User: The target is a TusA family sulfurtransferase from Natrialbaceae, and the binder is an antibody Fv.

Target sequence: MTDARNPDVTIDSRDASCPGPLIDLIGKVKGLDAGTVVELQPTERNSTTDVPEWLEEAGYDLVDIEERNEYWSIYLEVN

Starting design: VH: DVQLQESGPSLVKPSQTLSLTCSVTGDSIFSDFWSWIRKFPGNRLEYMGYVFAGGRHDYNPSLKSRISITRDTSKNQYYLDLNSVTTEDTATYYCANPADFYWGQGTLVTVSA VL: DIVLTQSPATLSVTPGNSVSLSCRASQSVSNYLHWYQQKSHESPRLLIKAATERASGIPSRFSGSGSGTDFTLSINSVETEDFGMYFCQQLFSFNLTFGGGTKLEIK

Here is the predicted structure of the unmutated complex.
């Protein structure tokens, strides 16, 4: 299986705004096997709080949040 | 399998509040997006808004203070309240889950004196 | 709001022929564009998600292409069951908007 820092799935949500990126994430994770690492790439700062809050509520694991040059990489693991 | 079912009156008088219920079976409404969408005569679709976790919501600006979308997770239902309706609110109303693309069967609501 | 313009408004076709339906966005929506089919007295049915990804159970004669502002739904060898309304929807920016639709009808 892949390293937690090497995502299995990347969702490019750059320049999109709420609710689109989170809708896309929710729809995709439901079809993924436990242990799959997903990277979401939002450009809105609010996503760095909204996505982790949703992950906790839904019971998924937040792996990491990395600030990139013009976006964030939010890594989560499907459990 | 997830099913969405709209319920409520089929006839509402002008100036009254249109109130609809979406009953969801096969999955919990917790931690997801739940939407209302309507189709006017002439086949124009309009996204009305959604409710999300914690009761968070966003609404179509054209509906502004007339609309409220709320949920009751204990009943696994969510609701549409549209105030001060006019004949131009006559439409088929759908509840929908955008993340998994589930739609209810739709309910026609006619606003008429 | 992002305006989605669908053309043509009505498309008359003989079964067996192929058609293309256009959806043009007033600004880029990246690949955040979905295509739906709606037949009379039915709920919308997802055909294509994310501009190009055929939804589960959708026949291979349906395909989507495009990104940014110009999108096309193609139907190869139209069948009688394909007649009805077709809508595009963007999820790039709230308010989530739909195109005006294309009616596919028998010639």

What is the site like?

Advisor: A loop carrying Asp15, Ala16, Ser17 and Pro19 leads into a helical stretch with hydrophobic Leu22, Ile23 and Ile26 and charged Asp24 and Lys30. Another helical stretch presents Trp54 among acidic Asp50, Glu53 and Glu57.

All structures and binding outcomes here come from computation, and none is measured. Binder residues carry H: for the heavy chain or L: for the light, while target residues have no prefix. Numbering is sequential along each chain.

User: What does the first round, H:p.Ala99Tyr/L:p.Leu91Gln, do?

Advisor: It is predicted to bind far worse than the start. H:Ala99 in CDR-H3 sits against Ile26, and L:Leu91 in CDR-L3 grazes Gly20 and Ile23. The variant has no reliable modelled placement. Crowding by tyrosine or a polar glutamine beside Ile23 could be responsible, but the two are not separated.

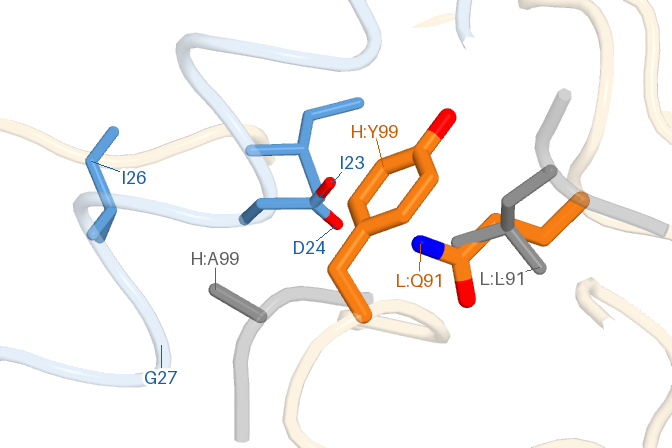
H:p.Ala99Tyr/L:p.Leu91Gln near target Ile23 and Ile26, with old side chains gray, new ones orange and target residues blue. Throughout, dashed lines are the polar contacts of just the one model drawn; a bond that most other predictions lack is treated as absent in the text.

User: What about H:p.Asp32Ser/L:p.Tyr32Asn?

Advisor: The pair is predicted to be neutral, so the start stays. In CDR-H1, serine gives up the H:Asp32 salt bridge with Lys30. In CDR-L1, asparagine loses the tyrosine's packing on Ser13, Ala16 and Gly20, and only brushes Asp24. Ser17 exchanges its hydrogen bond with L:Phe92 for bonds with L:Ser93 and L:Phe94, which may compensate.

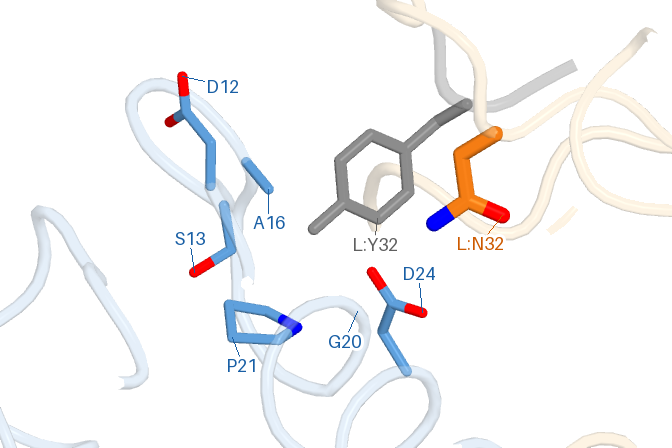
L:p.Tyr32Asn with target Ser13, Ala16, Gly20 and Asp24.

User: And L:p.Tyr32Arg?

Advisor: The predicted effect is negative, and it is dropped. Arginine keeps contact with Ala16, hydrogen-bonds to the Asp12 backbone and forms a salt bridge with Asp24. However, the packing on Ser13 and Gly20 goes, and L:Phe94 leaves Pro19. The new charge pair apparently does not pay for the rearrangement.

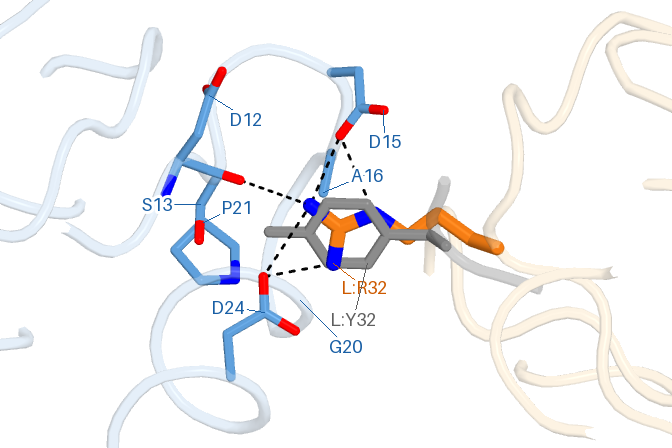
L:p.Tyr32Arg with target Asp12, Ala16 and Asp24.

User: How does L:p.Phe92Asp fare?

Advisor: It is predicted to be strongly deleterious and is discarded. L:Phe92 in CDR-L3 lies against Asp15 and Ala16, with a backbone hydrogen bond to Ser17. No dependable complex emerges with aspartate, plausibly because its negative charge repels Asp15.

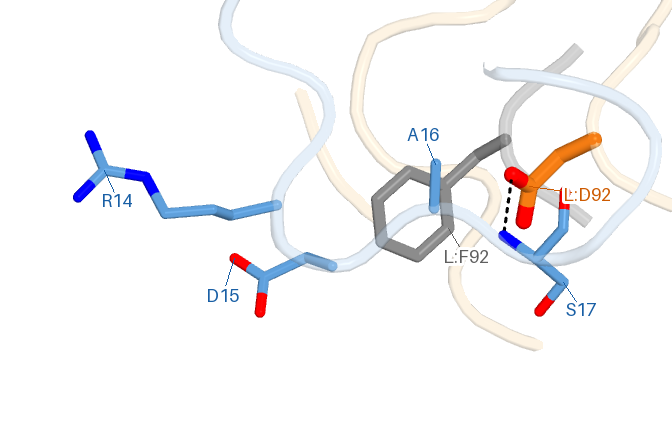
L:p.Phe92Asp with target Asp15, Ala16 and Ser17.

User: What happens with H:p.Phe33Ser?

Advisor: It is inferior by the score, so phenylalanine stays. This CDR-H1 ring covers Pro19, Leu22, Ile23 and Ile26, whereas serine only skims the isoleucines. H:Phe52 also loses Trp54. A small polar side chain probably leaves this hydrophobic patch poorly buried, despite new hydrogen bonds from L:Tyr32.

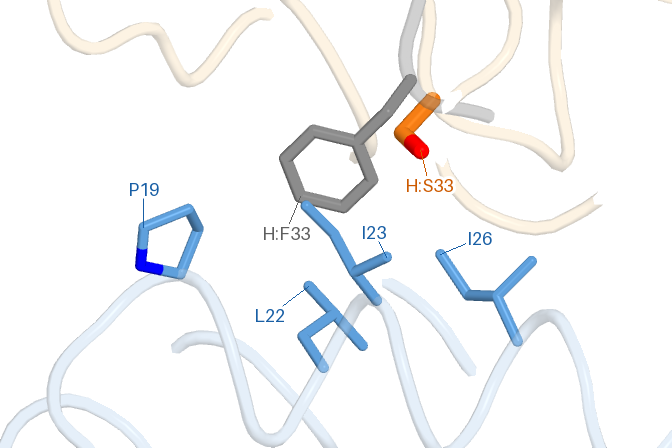
H:p.Phe33Ser with target Pro19, Leu22, Ile23 and Ile26.

User: What does L:p.Leu96Tyr bring?

Advisor: It is predicted to be beneficial and becomes the best design so far. This CDR-L3 position moves from Pro19 to Ile23, where the larger ring may fill space better. L:Tyr32 also gains packing and a hydrogen bond with Asp24, though it leaves Gly20 and L:Phe94 leaves Pro19.

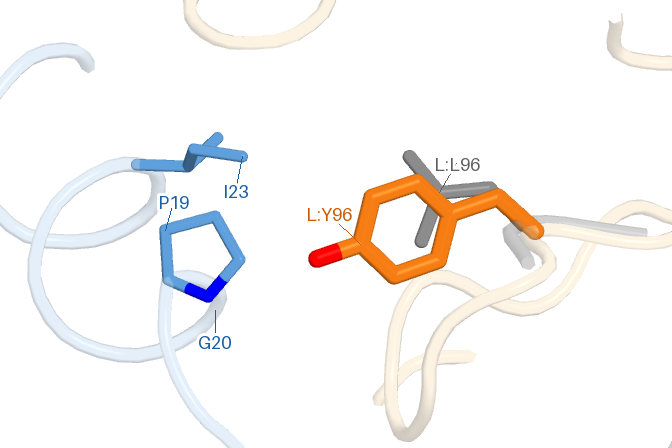
L:p.Leu96Tyr with target Pro19, Gly20 and Ile23.

User: On that background, what about H:p.Pro98Met?

Advisor: It is predicted to be harmful and is not kept. Both residues contact Ile23 from CDR-H3, but the hydrogen bonds from H:Ser31 to Trp54 and from L:Phe92 to Ser17 disappear as others form. Proline's rigid backbone may hold the loop in a shape that methionine cannot.

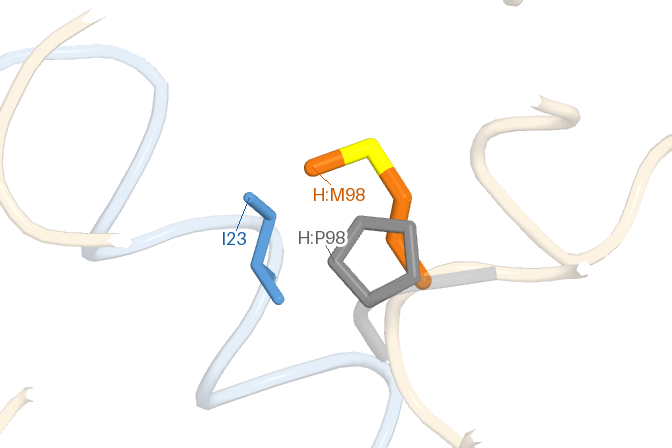
H:p.Pro98Met with target Ile23.

User: And H:p.Ala53Ile?

Advisor: The predicted effect is positive, and the substitution is carried forward. Alanine in CDR-H2 hardly reaches Glu57, while isoleucine rests against it, with no other contacts changing. Even a charged glutamate has a nonpolar stem, which the larger side chain probably covers.

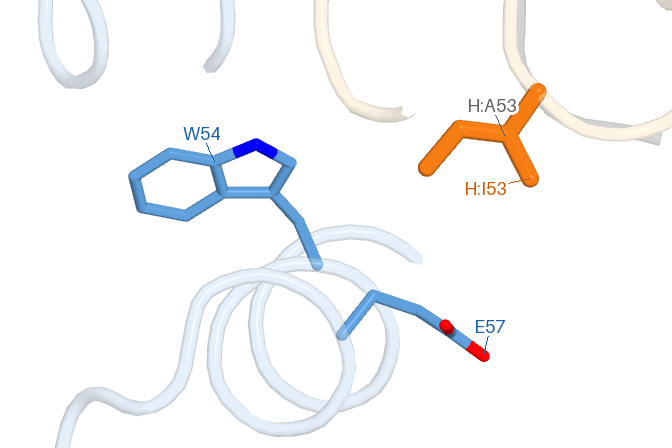
H:p.Ala53Ile with target Trp54 and Glu57.

User: How does H:p.Phe33Tyr/H:p.Ala99Leu/L:p.Phe92Met compare?

Advisor: It is far inferior by the score and is set aside. No trustworthy arrangement is found to replace the old contacts with the hydrophobic patch and the Asp15 loop. A hydroxyl at H:33 or extra bulk at H:99 might disrupt packing around Ile26. This is another large setback involving a bigger H:99, though no single substitution can be blamed.

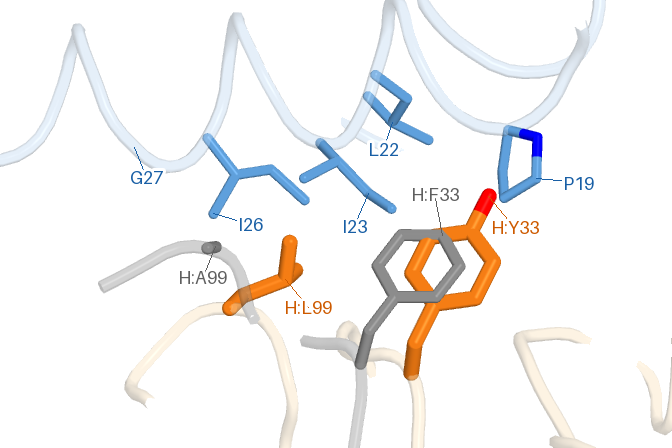
H:p.Phe33Tyr/H:p.Ala99Leu with target Pro19, Leu22, Ile23 and Ile26.

User: What does L:p.Tyr32Arg do now that L:Tyr96 and H:Ile53 are present?

Advisor: It is again predicted to bind worse, so tyrosine stays. Arginine forms salt bridges with Asp15 and Asp24, replacing tyrosine's hydrogen bond to Asp24 and packing on Ser13. Meanwhile H:Pro98 loses its packing on Ile23, H:Asp100 on Lys30 and L:Phe92 on Ala16. These losses may outweigh the charge pairing.

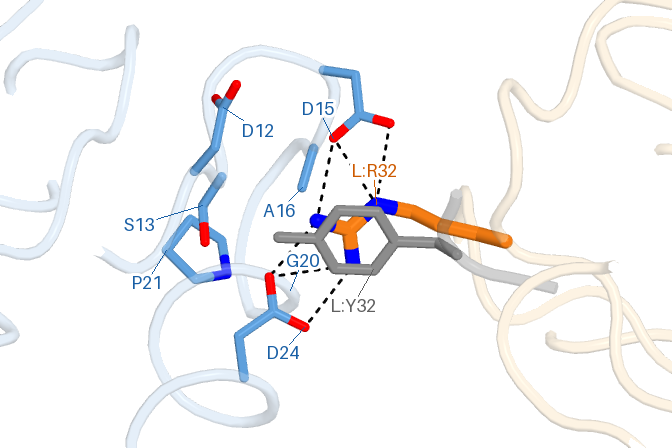
L:p.Tyr32Arg with target Ser13, Asp15, Ala16 and Asp24.

User: What about H:p.Asp32Glu/L:p.Phe92Leu?

Advisor: The pair is predicted to be deleterious and is not adopted. Glutamate keeps the salt bridge with Lys30, and leucine keeps phenylalanine's contacts with Asp15, Ala16 and Ser17. L:Tyr32 loses Ser13, but L:Ser30 gains a hydrogen bond to Asp15. The contacts do not explain the decline.

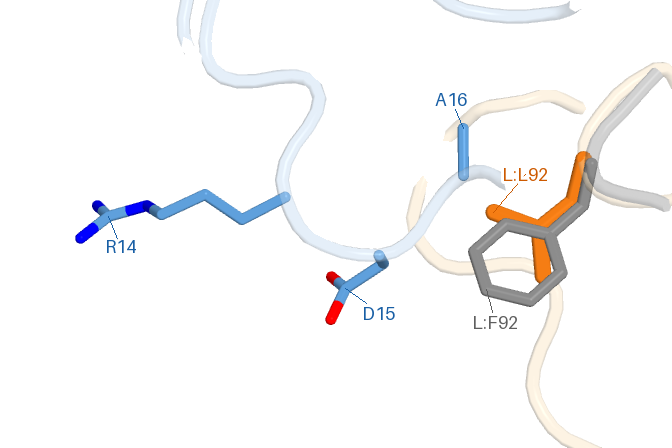
L:p.Phe92Leu with target Arg14, Asp15 and Ala16.

User: And H:p.Gly54Lys/L:p.Asn31Lys/L:p.Tyr32Arg?

Advisor: Together they are predicted to bind better and become the best design so far. H:Gly54 in CDR-H2 has no lasting contact, whereas lysine lies against Glu53 and forms salt bridges with Glu53 and Glu57. L:Lys31 in CDR-L1 just reaches Asp15, where asparagine has no stable contact. L:Arg32 pairs with Asp15 and Asp24 as before.

Since arginine alone is unfavorable, the gain probably depends on one or both lysines. H:Lys54 has the more persuasive contacts, but it is never tested alone.

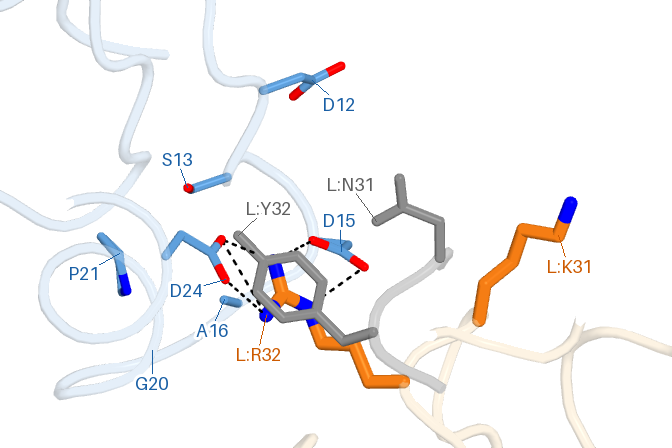
L:p.Tyr32Arg/L:p.Asn31Lys with target Asp15, Ala16 and Asp24.

User: What does H:p.Ser31Thr change?

Advisor: It is predicted to be harmless but no improvement, so serine stays. Threonine keeps this CDR-H1 position's backbone hydrogen bond to Trp54 and its packing on Trp54 and Ala58, and adds Glu57. A bond made by the backbone plausibly cares little about an extra methyl group.

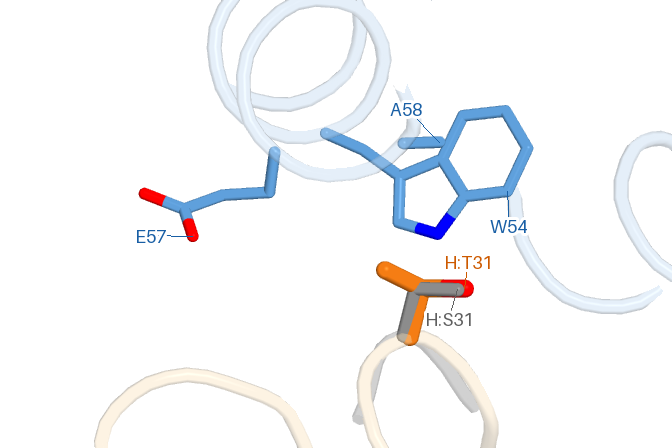
H:p.Ser31Thr with target Trp54, Glu57 and Ala58.

User: How does H:p.Phe30Ala/L:p.Leu91Gly fare?

Advisor: The pair is superior by the score, and both are carried forward. Alanine in CDR-H1 gives up phenylalanine's packing on Glu57, while neither residue at L:91 holds a contact in this background. H:Pro98 regains Ile23, and H:Ser31 loses its packing on Trp54. Removing bulk may let the loops settle, but the contacts offer little explanation and neither substitution is isolated.

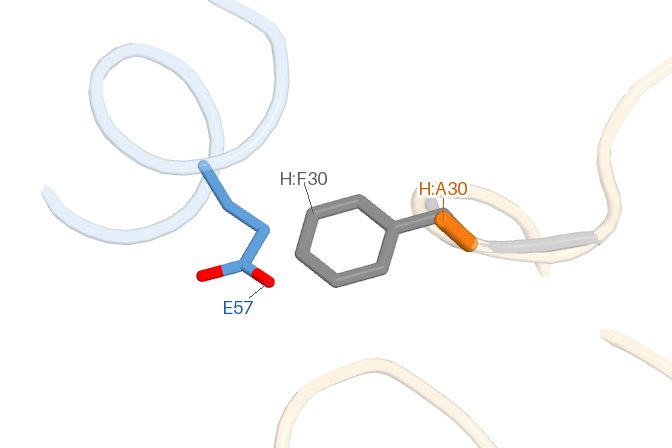
H:p.Phe30Ala with target Glu57.

User: And L:p.Phe92Ala?

Advisor: The predicted effect is neutral, and it is not taken up. Phenylalanine by now only brushes Asp15 and Ser17, and alanine makes a backbone hydrogen bond with Ser17. The ring seems dispensable here, suggesting that the earlier aspartate's problem is more its charge than its size, although the backgrounds differ.

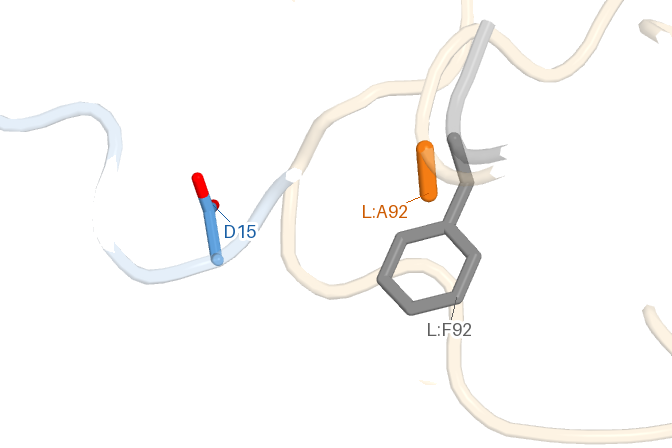
L:p.Phe92Ala with target Asp15.

User: What about H:p.Ile53Thr/H:p.Asp100Ser?

Advisor: This is predicted to be neutral, leaving the best design so far unchanged. Threonine gives up isoleucine's packing on Glu53 and Trp54, but stays against Glu57 and hydrogen-bonds to it. Serine in CDR-H3 loses the salt bridge with Lys30, while H:Asp27 gains one, perhaps standing in for it.

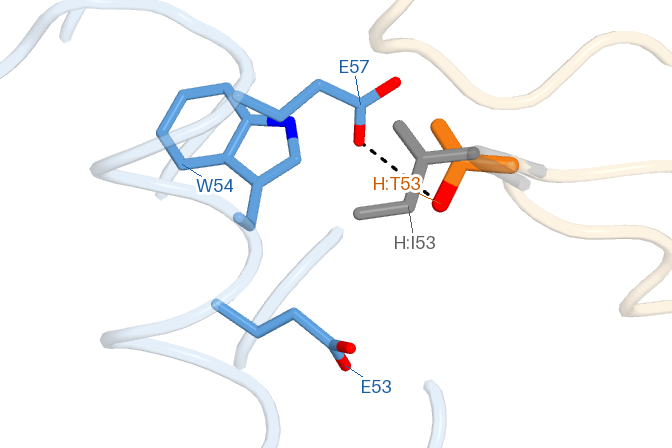
H:p.Ile53Thr with target Glu53, Trp54 and Glu57.

User: Which design is best overall?

Advisor: It carries H:p.Phe30Ala/H:p.Ala53Ile/H:p.Gly54Lys and L:p.Asn31Lys/L:p.Tyr32Arg/L:p.Leu91Gly/L:p.Leu96Tyr. It is predicted to bind far better than the start, with a confidently modelled interface.

Final design: VH: DVQLQESGPSLVKPSQTLSLTCSVTGDSIASDFWSWIRKFPGNRLEYMGYVFIKGRHDYNPSLKSRISITRDTSKNQYYLDLNSVTTEDTATYYCANPADFYWGQGTLVTVSA VL: DIVLTQSPATLSVTPGNSVSLSCRASQSVSKRLHWYQQKSHESPRLLIKAATERASGIPSRFSGSGSGTDFTLSINSVETEDFGMYFCQQGFSFNYTFGGGTKLEIK

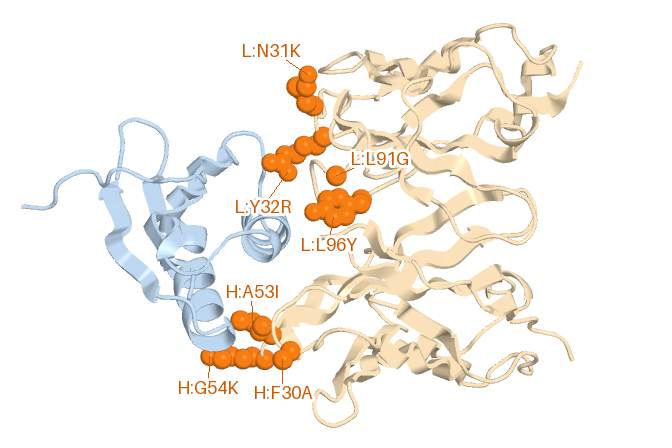
The whole final complex, with the target pale blue, the binder pale orange and side chains that differ from the start as orange spheres.

User: What does this target want from a binder?

Advisor: The predictions favor close nonpolar cover of Pro19, Leu22, Ile23, Ile26 and Trp54. Aromatic H:Phe33 and H:Phe52 provide much of it, with rigid H:Pro98 and small H:Ala99 beside the isoleucines. H:Tyr50 and L:Tyr96 both rest on Pro19 in the final model.

Around that patch, they favor a branched side chain at H:53 against Glu57, and complementary charges. H:Lys54 and H:Arg56 meet Glu53, with H:Arg56 also reaching Asp50. L:Arg32 meets Asp15 and Asp24, though it is part of a gain only alongside the added lysines. H:Asp32 and H:Asp100 pair with Lys30, but each can be lost in a neutral combination. Small residues at H:30 and L:91 are favored as a pair.

The predictions argue against serine at H:33, methionine at H:98, aspartate at L:92 beside Asp15 and, less certainly, extra bulk at H:99. They also caution against adding a salt bridge at the expense of the surrounding packing.